The TsaE surface from Porticoccaceae bacterium and a two-helix minibinder

The target is the tRNA threonylcarbamoyladenosine biosynthesis protein TsaE from Porticoccaceae bacterium, and the sequence used may be one domain of it. TsaE belongs to the bacterial machinery that makes a modified nucleoside found in certain tRNAs. The two chains are given here, each numbered from its first residue.

Target sequence: MKSVLEGLCDYGGFLRTKIADERAMLAFGKSVARVLIPRLVITLSGDLGVGKTTLARGVLQGLGFGGIVKSPTYAMLEPYQLDLGAVYHFDLFRMSDPEELEFLGYRDCLRDAYLCLVEWPERSDGYLRKIDLELSIICEGDTRIVTIRAHTPAGRITNEHLQNI

Starting minibinder, 64 residues: NDEDEALRMIAFLLEMIRIYAEKLIEEAAKGDDSDPSRKLKRFYEKQIARYARFLEAEIEKMAQ

All structures and all effects on binding described here are computed; none has been measured in an experiment.

The site on the target combines a nonpolar patch with a good deal of negative charge. Strand residues Leu77, Glu78, Pro79, Gln81 and Tyr88 lie on one side, and helix residues Glu99, Glu100, Glu102, Phe103, Leu104, Asp108 and Cys109 on the other, with loop residues including Tyr74, Ala75, Met76, Asp97 and Gly105 completing the surface. The starting binder meets it with two helices. From helix 1, Met9, Phe12 and Leu13 rest against the target's Phe103, while Tyr20 hydrogen-bonds to the backbone of Ala75 and Leu77. From helix 2, Phe43 covers Leu77, Pro79 and Tyr88, Arg50 pairs with Glu102 and Asp108, and Tyr51 and Phe54 both touch Phe103. This design is the first baseline.

The first mutant carries Phe54Met, on helix 2 of the binder. Its predicted effect is strongly negative, and the starting design remains the baseline. In the baseline, Phe54 lies against the target's Glu102 and Phe103. With methionine the calculation does not settle on a dependable placement of the binder, so no new contacts can be compared. Methionine is nonpolar but has no ring, and the loss of aromatic character beside Phe103 is a plausible reason.

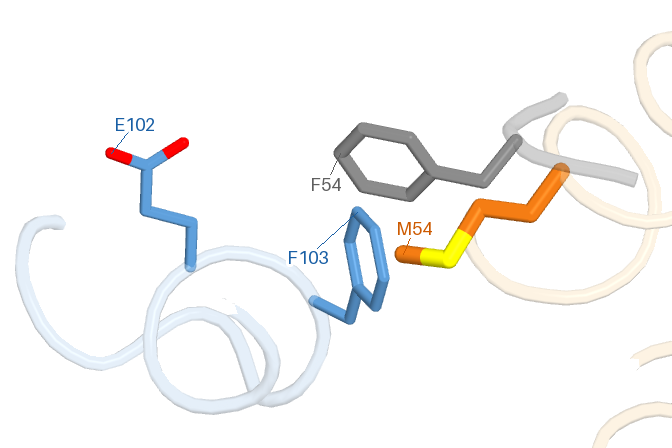
Close-up of Phe54Met, with the old side chain in gray, the new one in orange and the target's Glu102 and Phe103 in blue. The close-ups each come from a single predicted structure, whose polar contacts are dashed; the text counts only contacts that most of the models share.

The next mutant carries Tyr51Leu, one helical turn before Phe54. The modelled interaction gets much stronger, and this mutant becomes the baseline. Both the old tyrosine and the new leucine touch the target's Phe103. Elsewhere the binder loses contacts: Tyr20 and Lys23 no longer rest on Ala75, and Tyr44 gives up its hydrogen bond to Glu78. The contact list therefore does not account for the gain. One possible reason is that leucine, smaller and without a hydroxyl group, suits the nonpolar surroundings of Phe103 better.

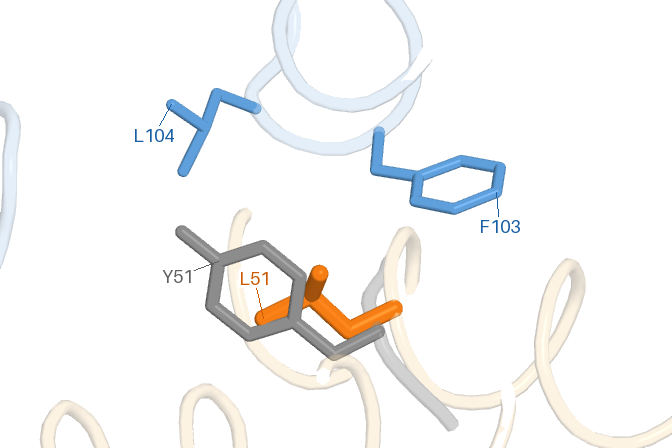
Close-up of Tyr51Leu, with the target's Phe103 and Leu104.

Phe43Leu changes a helix 2 residue that faces the strand side of the site. The calculation disfavors it heavily, and the Tyr51Leu design stays the baseline. Phe43 covers the target's Leu77, Pro79 and Tyr88; leucine still reaches Leu77 and Pro79 but loses Tyr88. The binder also sits differently on the target, so the result cannot be put down to one lost contact. Leucine's smaller, non-aromatic side chain probably fills this part of the site less well.

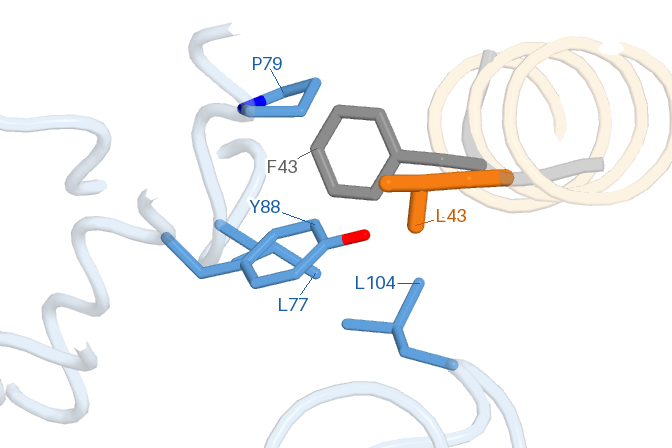
Close-up of Phe43Leu, with the old binder laid onto the new pose and the target's Leu77, Pro79, Tyr88 and Leu104 drawn.

In the mutant Arg50Phe, the helix 2 arginine beside the target's acidic helix is replaced. The predicted effect is strongly negative, and the baseline is unchanged. Arg50 forms a salt bridge with Asp108 and lies against Gly105. Phenylalanine keeps the Gly105 contact and adds one with Phe103, but it cannot pair with an acid. Tyr20, on the other helix, also loses its hydrogen bond to the backbone of Leu77. The extra nonpolar contact evidently does not make up for these losses, and the missing positive charge is the likeliest cause.

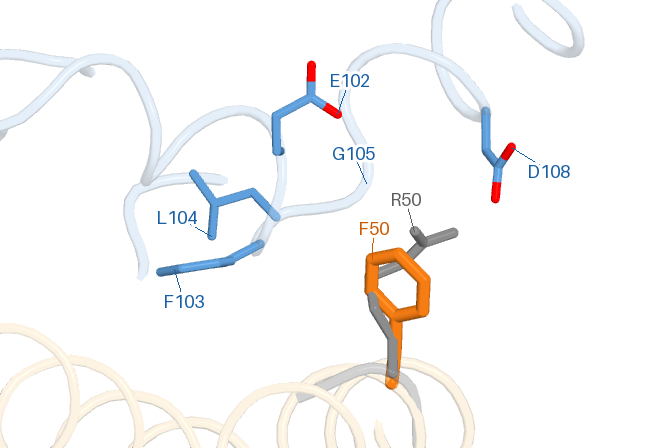
Close-up of Arg50Phe, with the target's Glu102, Phe103, Leu104, Gly105 and Asp108.

Position 54 is edited again, this time as Phe54His. The modelled interaction is essentially unchanged, and the edit is not carried forward. Histidine keeps the contact with the target's Phe103 but loses the one with Glu102, while Tyr44 gains a hydrogen bond to Glu78. Histidine is smaller and more polar than phenylalanine but still aromatic, which may be why it is tolerated.

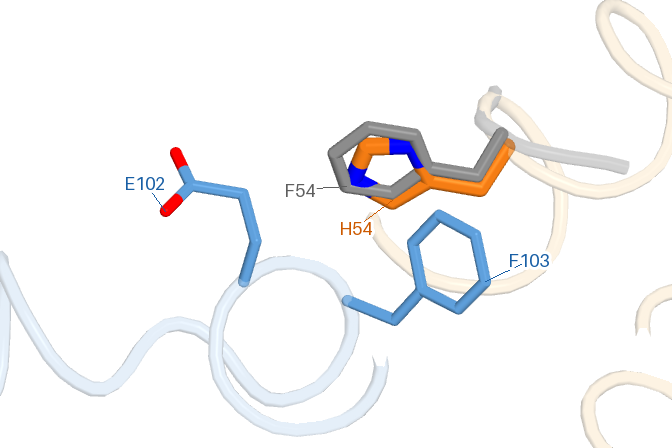
Close-up of Phe54His, with the target's Glu102 and Phe103.

Phe54Asp puts an acidic side chain at the same position. The calculation disfavors this mutant by a wide margin, and the baseline stands. No reliable placement emerges, so the contacts of the new residue cannot be described. Phe54 normally lies against Glu102 and Phe103; aspartate offers no ring to Phe103 and brings a negative charge close to a glutamate, a combination that probably works against binding in the model.

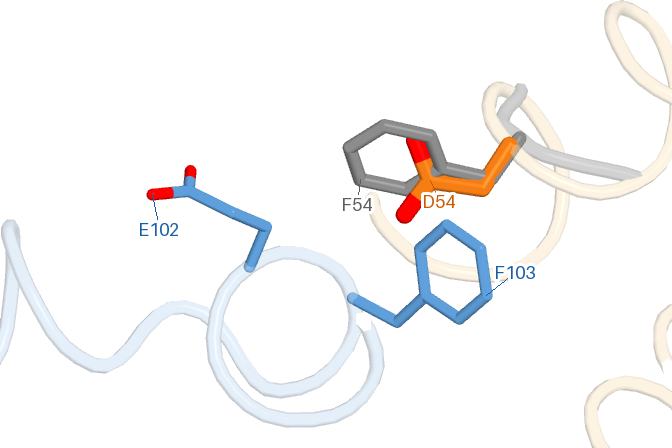
Close-up of Phe54Asp, laid onto the pose of the earlier design, with the target's Glu102 and Phe103.

Glu15Asn moves to helix 1, where the baseline glutamate forms a salt bridge with the target's Arg94. The predicted effect is close to nil, and the baseline keeps its glutamate. Asparagine carries no charge and makes no lasting contact with the target. Tyr44 gains a hydrogen bond to Glu78 in the same model, which may offset part of the loss. The simplest inference is that the salt bridge to Arg94 contributes little to the predicted binding.

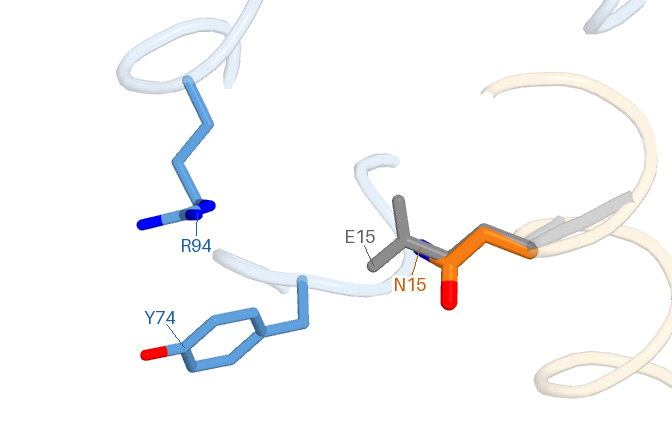
Close-up of Glu15Asn, with the target's Tyr74 and Arg94.

Phe43Trp enlarges the aromatic residue that faces the strands. The calculation neither favors nor disfavors it to any real degree, and phenylalanine is retained. Tryptophan keeps all three contacts, with the target's Leu77, Pro79 and Tyr88, and adds a hydrogen bond to Tyr88. Tyr44 also gains one to Glu78. These additions bring no visible benefit, perhaps because phenylalanine already covers the nonpolar surface adequately.

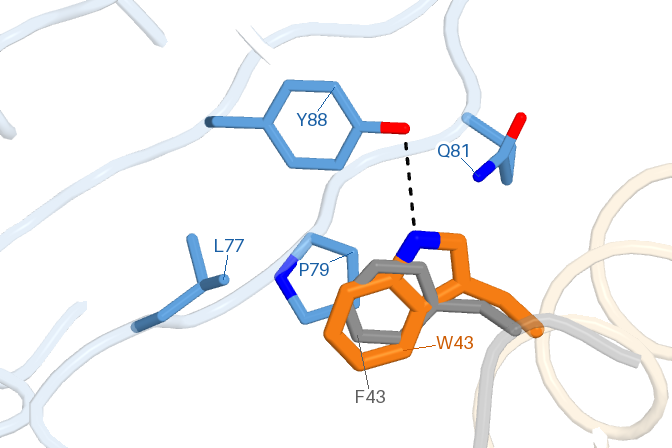
Close-up of Phe43Trp, with the target's Leu77, Pro79, Gln81 and Tyr88.

Met9Arg introduces a positive charge near the start of helix 1. The modelled interaction gets stronger, and this mutant becomes the baseline. Met9 touches the target's Asp97 and Phe103; Arg9 keeps the contact with Phe103 and forms a salt bridge with Glu99. Other changes accompany it: Tyr44 gains a hydrogen bond to Glu78, Tyr20 loses the one to the backbone of Leu77, and the binder's Glu58 no longer sits close to Glu99, which shares its charge. A positive side chain among several acidic ones is a reasonable explanation for the gain.

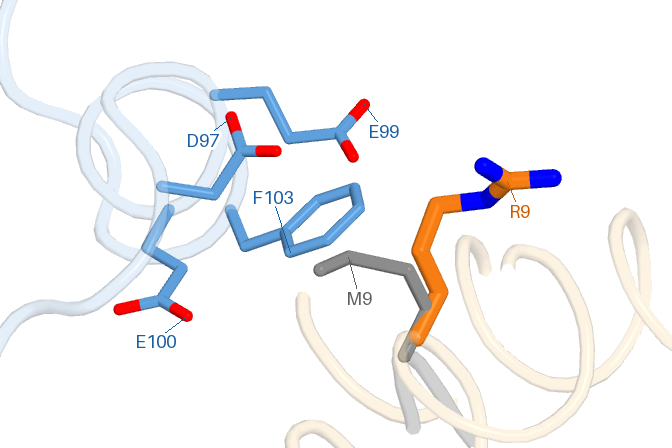
Close-up of Met9Arg, with the target's Asp97, Glu99, Glu100 and Phe103.

Phe54Trp tests a larger ring on helix 2. The prediction hardly moves, and the edit is left out of the baseline. Tryptophan touches the same two target residues as phenylalanine, Glu102 and Phe103, and Arg50 gains a contact with Leu104. With the aromatic character and the main contacts both preserved, a neutral outcome is unsurprising.

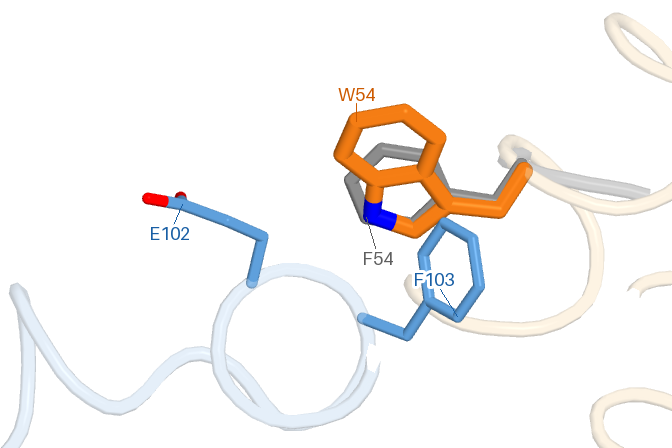
Close-up of Phe54Trp, with the target's Glu102 and Phe103.

Leu51Val shortens the leucine introduced earlier. The predicted effect is again about neutral, and Leu51 stays in the baseline. Valine makes only slight contact with the target's Phe103. Several contacts shift on helix 1: Arg9 loses its salt bridge with Glu99, Met16 leaves Ala75, and Tyr20 loses its hydrogen bond to the backbone of Ala75, while Glu15 and Arg18 gain hydrogen bonds to Tyr74. Gains and losses may roughly cancel. Valine is also nonpolar, so the chemical character of the position is unchanged.

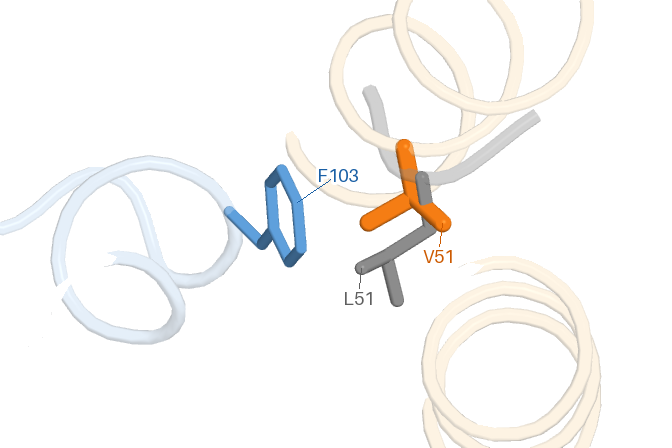
Close-up of Leu51Val, with the target's Phe103.

Phe12Tyr adds a hydroxyl group to an aromatic residue in the middle of the helix 1 contact surface. The predicted effect is negative, and the baseline does not change. Tyrosine still touches the same target residues, Met76, Glu100 and Phe103, so the direct contacts do not explain the result. Elsewhere, Arg9 loses its salt bridge with Glu99, Glu15 loses the one with Arg94, and Ile19 leaves Ala75; Glu15 gains a hydrogen bond to Tyr74, and Tyr44 a contact with Pro79. The added polar group may fit poorly in a largely nonpolar contact.

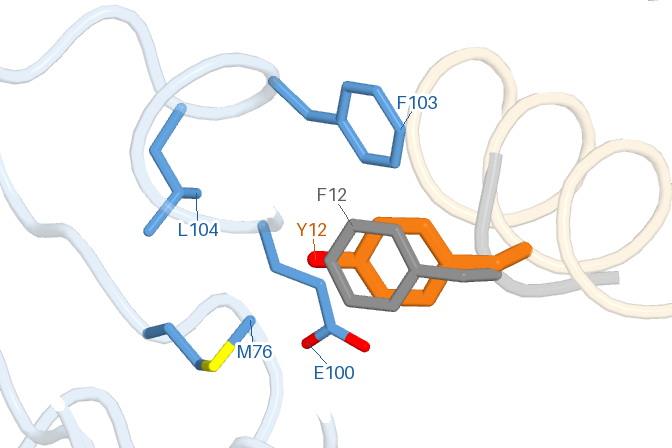
Close-up of Phe12Tyr, with the target's Met76, Glu100, Phe103 and Leu104.

Arg50Glu reverses the charge at the position that faces the acidic helix. The modelled interaction gets much weaker, and Arg50 is kept. The baseline arginine forms a salt bridge with the target's Asp108 and lies against Gly105. For the glutamate mutant the calculation finds no trustworthy placement, so there are no contacts to set against these. Repulsion between the new negative charge and the nearby acids, Glu102 and Asp108, is the natural inference.

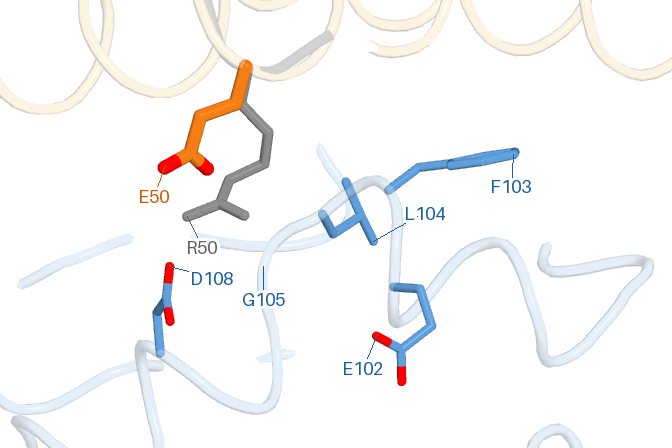
Close-up of Arg50Glu, laid onto the pose of the earlier design, with the target's Glu102, Phe103, Leu104, Gly105 and Asp108.

Gln47Leu replaces a polar residue on helix 2, one turn before Leu51. The calculation favors it, and the mutant becomes the baseline. Gln47 hydrogen-bonds to the backbone of the target's Leu104; Leu47 gives up that bond and rests on Leu104 instead. Met16 moves from Ala75 to Leu104, Tyr20 regains its hydrogen bond to the backbone of Leu77, and Tyr44 exchanges its hydrogen bond to Glu78 for a contact with Pro79. Matching a nonpolar side chain to Leu104 probably outweighs the lost hydrogen bond.

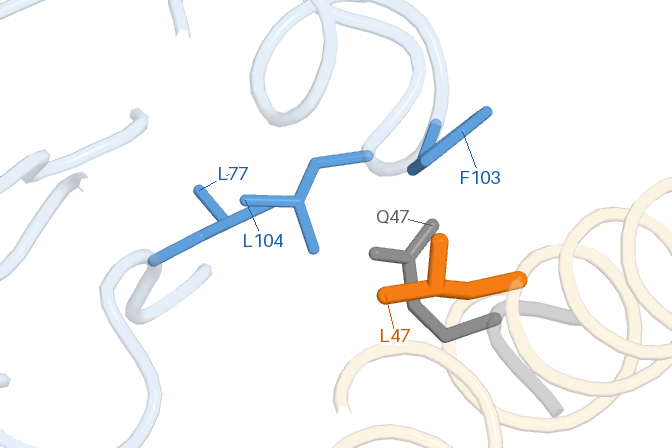
Close-up of Gln47Leu, with the target's Leu77, Phe103 and Leu104.

Lys39Thr lies near the start of helix 2, beside the target's Gln81. The predicted effect is negligible, and lysine stays. Both the long, charged lysine and the short, neutral threonine touch Gln81, and no other contact changes. Neither length nor charge seems to matter much here, as might be expected next to an uncharged residue.

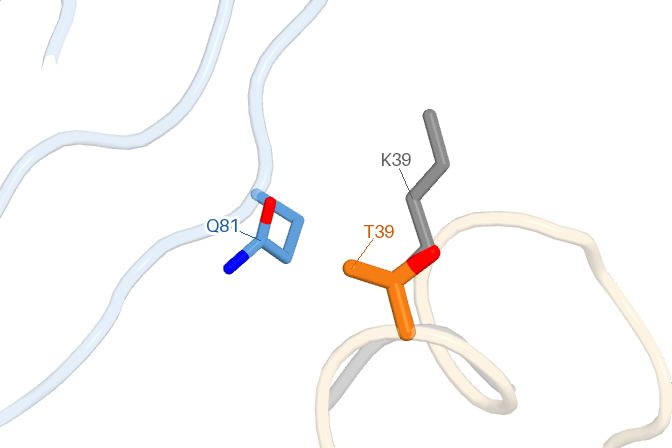
Close-up of Lys39Thr, with the target's Gln81.

Ile19Leu exchanges one nonpolar residue for another of the same size on helix 1. The modelled interaction stays about level, and the baseline keeps isoleucine. Ile19 touches the target's Ala75; leucine touches both Tyr74 and Ala75, and Met16 returns to Ala75 as well. The extra contacts bring no clear gain, which fits so conservative an edit.

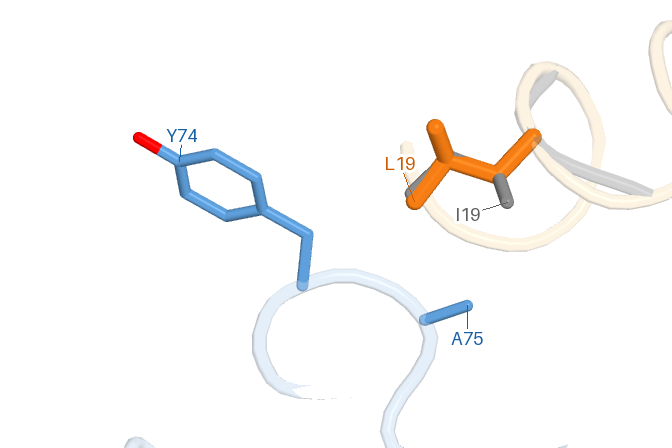
Close-up of Ile19Leu, with the target's Tyr74 and Ala75.

The best design is thus the starting binder with three edits, Met9Arg + Gln47Leu + Tyr51Leu, and it is predicted to bind far better than the start.

Final sequence: NDEDEALRRIAFLLEMIRIYAEKLIEEAAKGDDSDPSRKLKRFYEKLIARLARFLEAEIEKMAQ

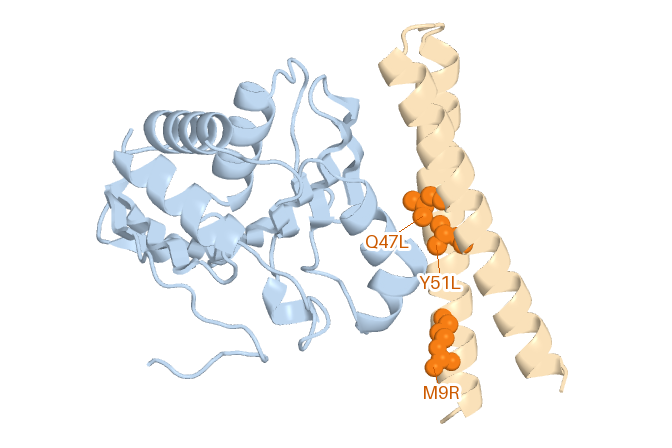
The whole final complex, with the target in pale blue, the binder in pale orange and the side chains that differ from the start as orange spheres.

In this final model, helix 1 places Arg8 and Arg9 against the target's acidic residues, with Arg8 pairing with Asp97, Glu99 and Glu100 and Arg9 with Glu99. Phe12 and Leu13 cover Phe103, and Tyr20 hydrogen-bonds to the backbone of Ala75 and Leu77. On helix 2, Phe43 spans Leu77, Pro79, Tyr88 and Cys109, Leu47 rests on Leu104, and Leu51 and Phe54 touch Phe103. Arg50 forms salt bridges with Glu102 and Asp108 and hydrogen bonds to the backbone of Glu102 and Phe103.

Taken together, the predictions favor a binder that offers this target nonpolar side chains over its central patch and positive charge toward its acids. Positions 43 and 54 call for an aromatic ring: tryptophan is tolerated at both, and histidine at 54, whereas leucine at 43 and methionine or aspartate at 54 are strongly disfavored. Position 12 favors phenylalanine over tyrosine. Position 50 needs arginine, since neither a nonpolar ring nor a negative charge replaces it, and position 9 also gains from arginine. Facing Phe103 and Leu104, positions 51 and 47 favor leucine over the original tyrosine and glutamine, although valine does about as well at 51. Positions 15, 19 and 39 tolerate the single edits tried and seem less promising places to seek improvement. The main things to avoid are acidic side chains near Glu102 and Asp108 and the loss of aromatic rings at 43 and 54. The reasons remain inferences, particularly where distant contacts shift along with the edited residue, and only experiment can show whether the final design binds.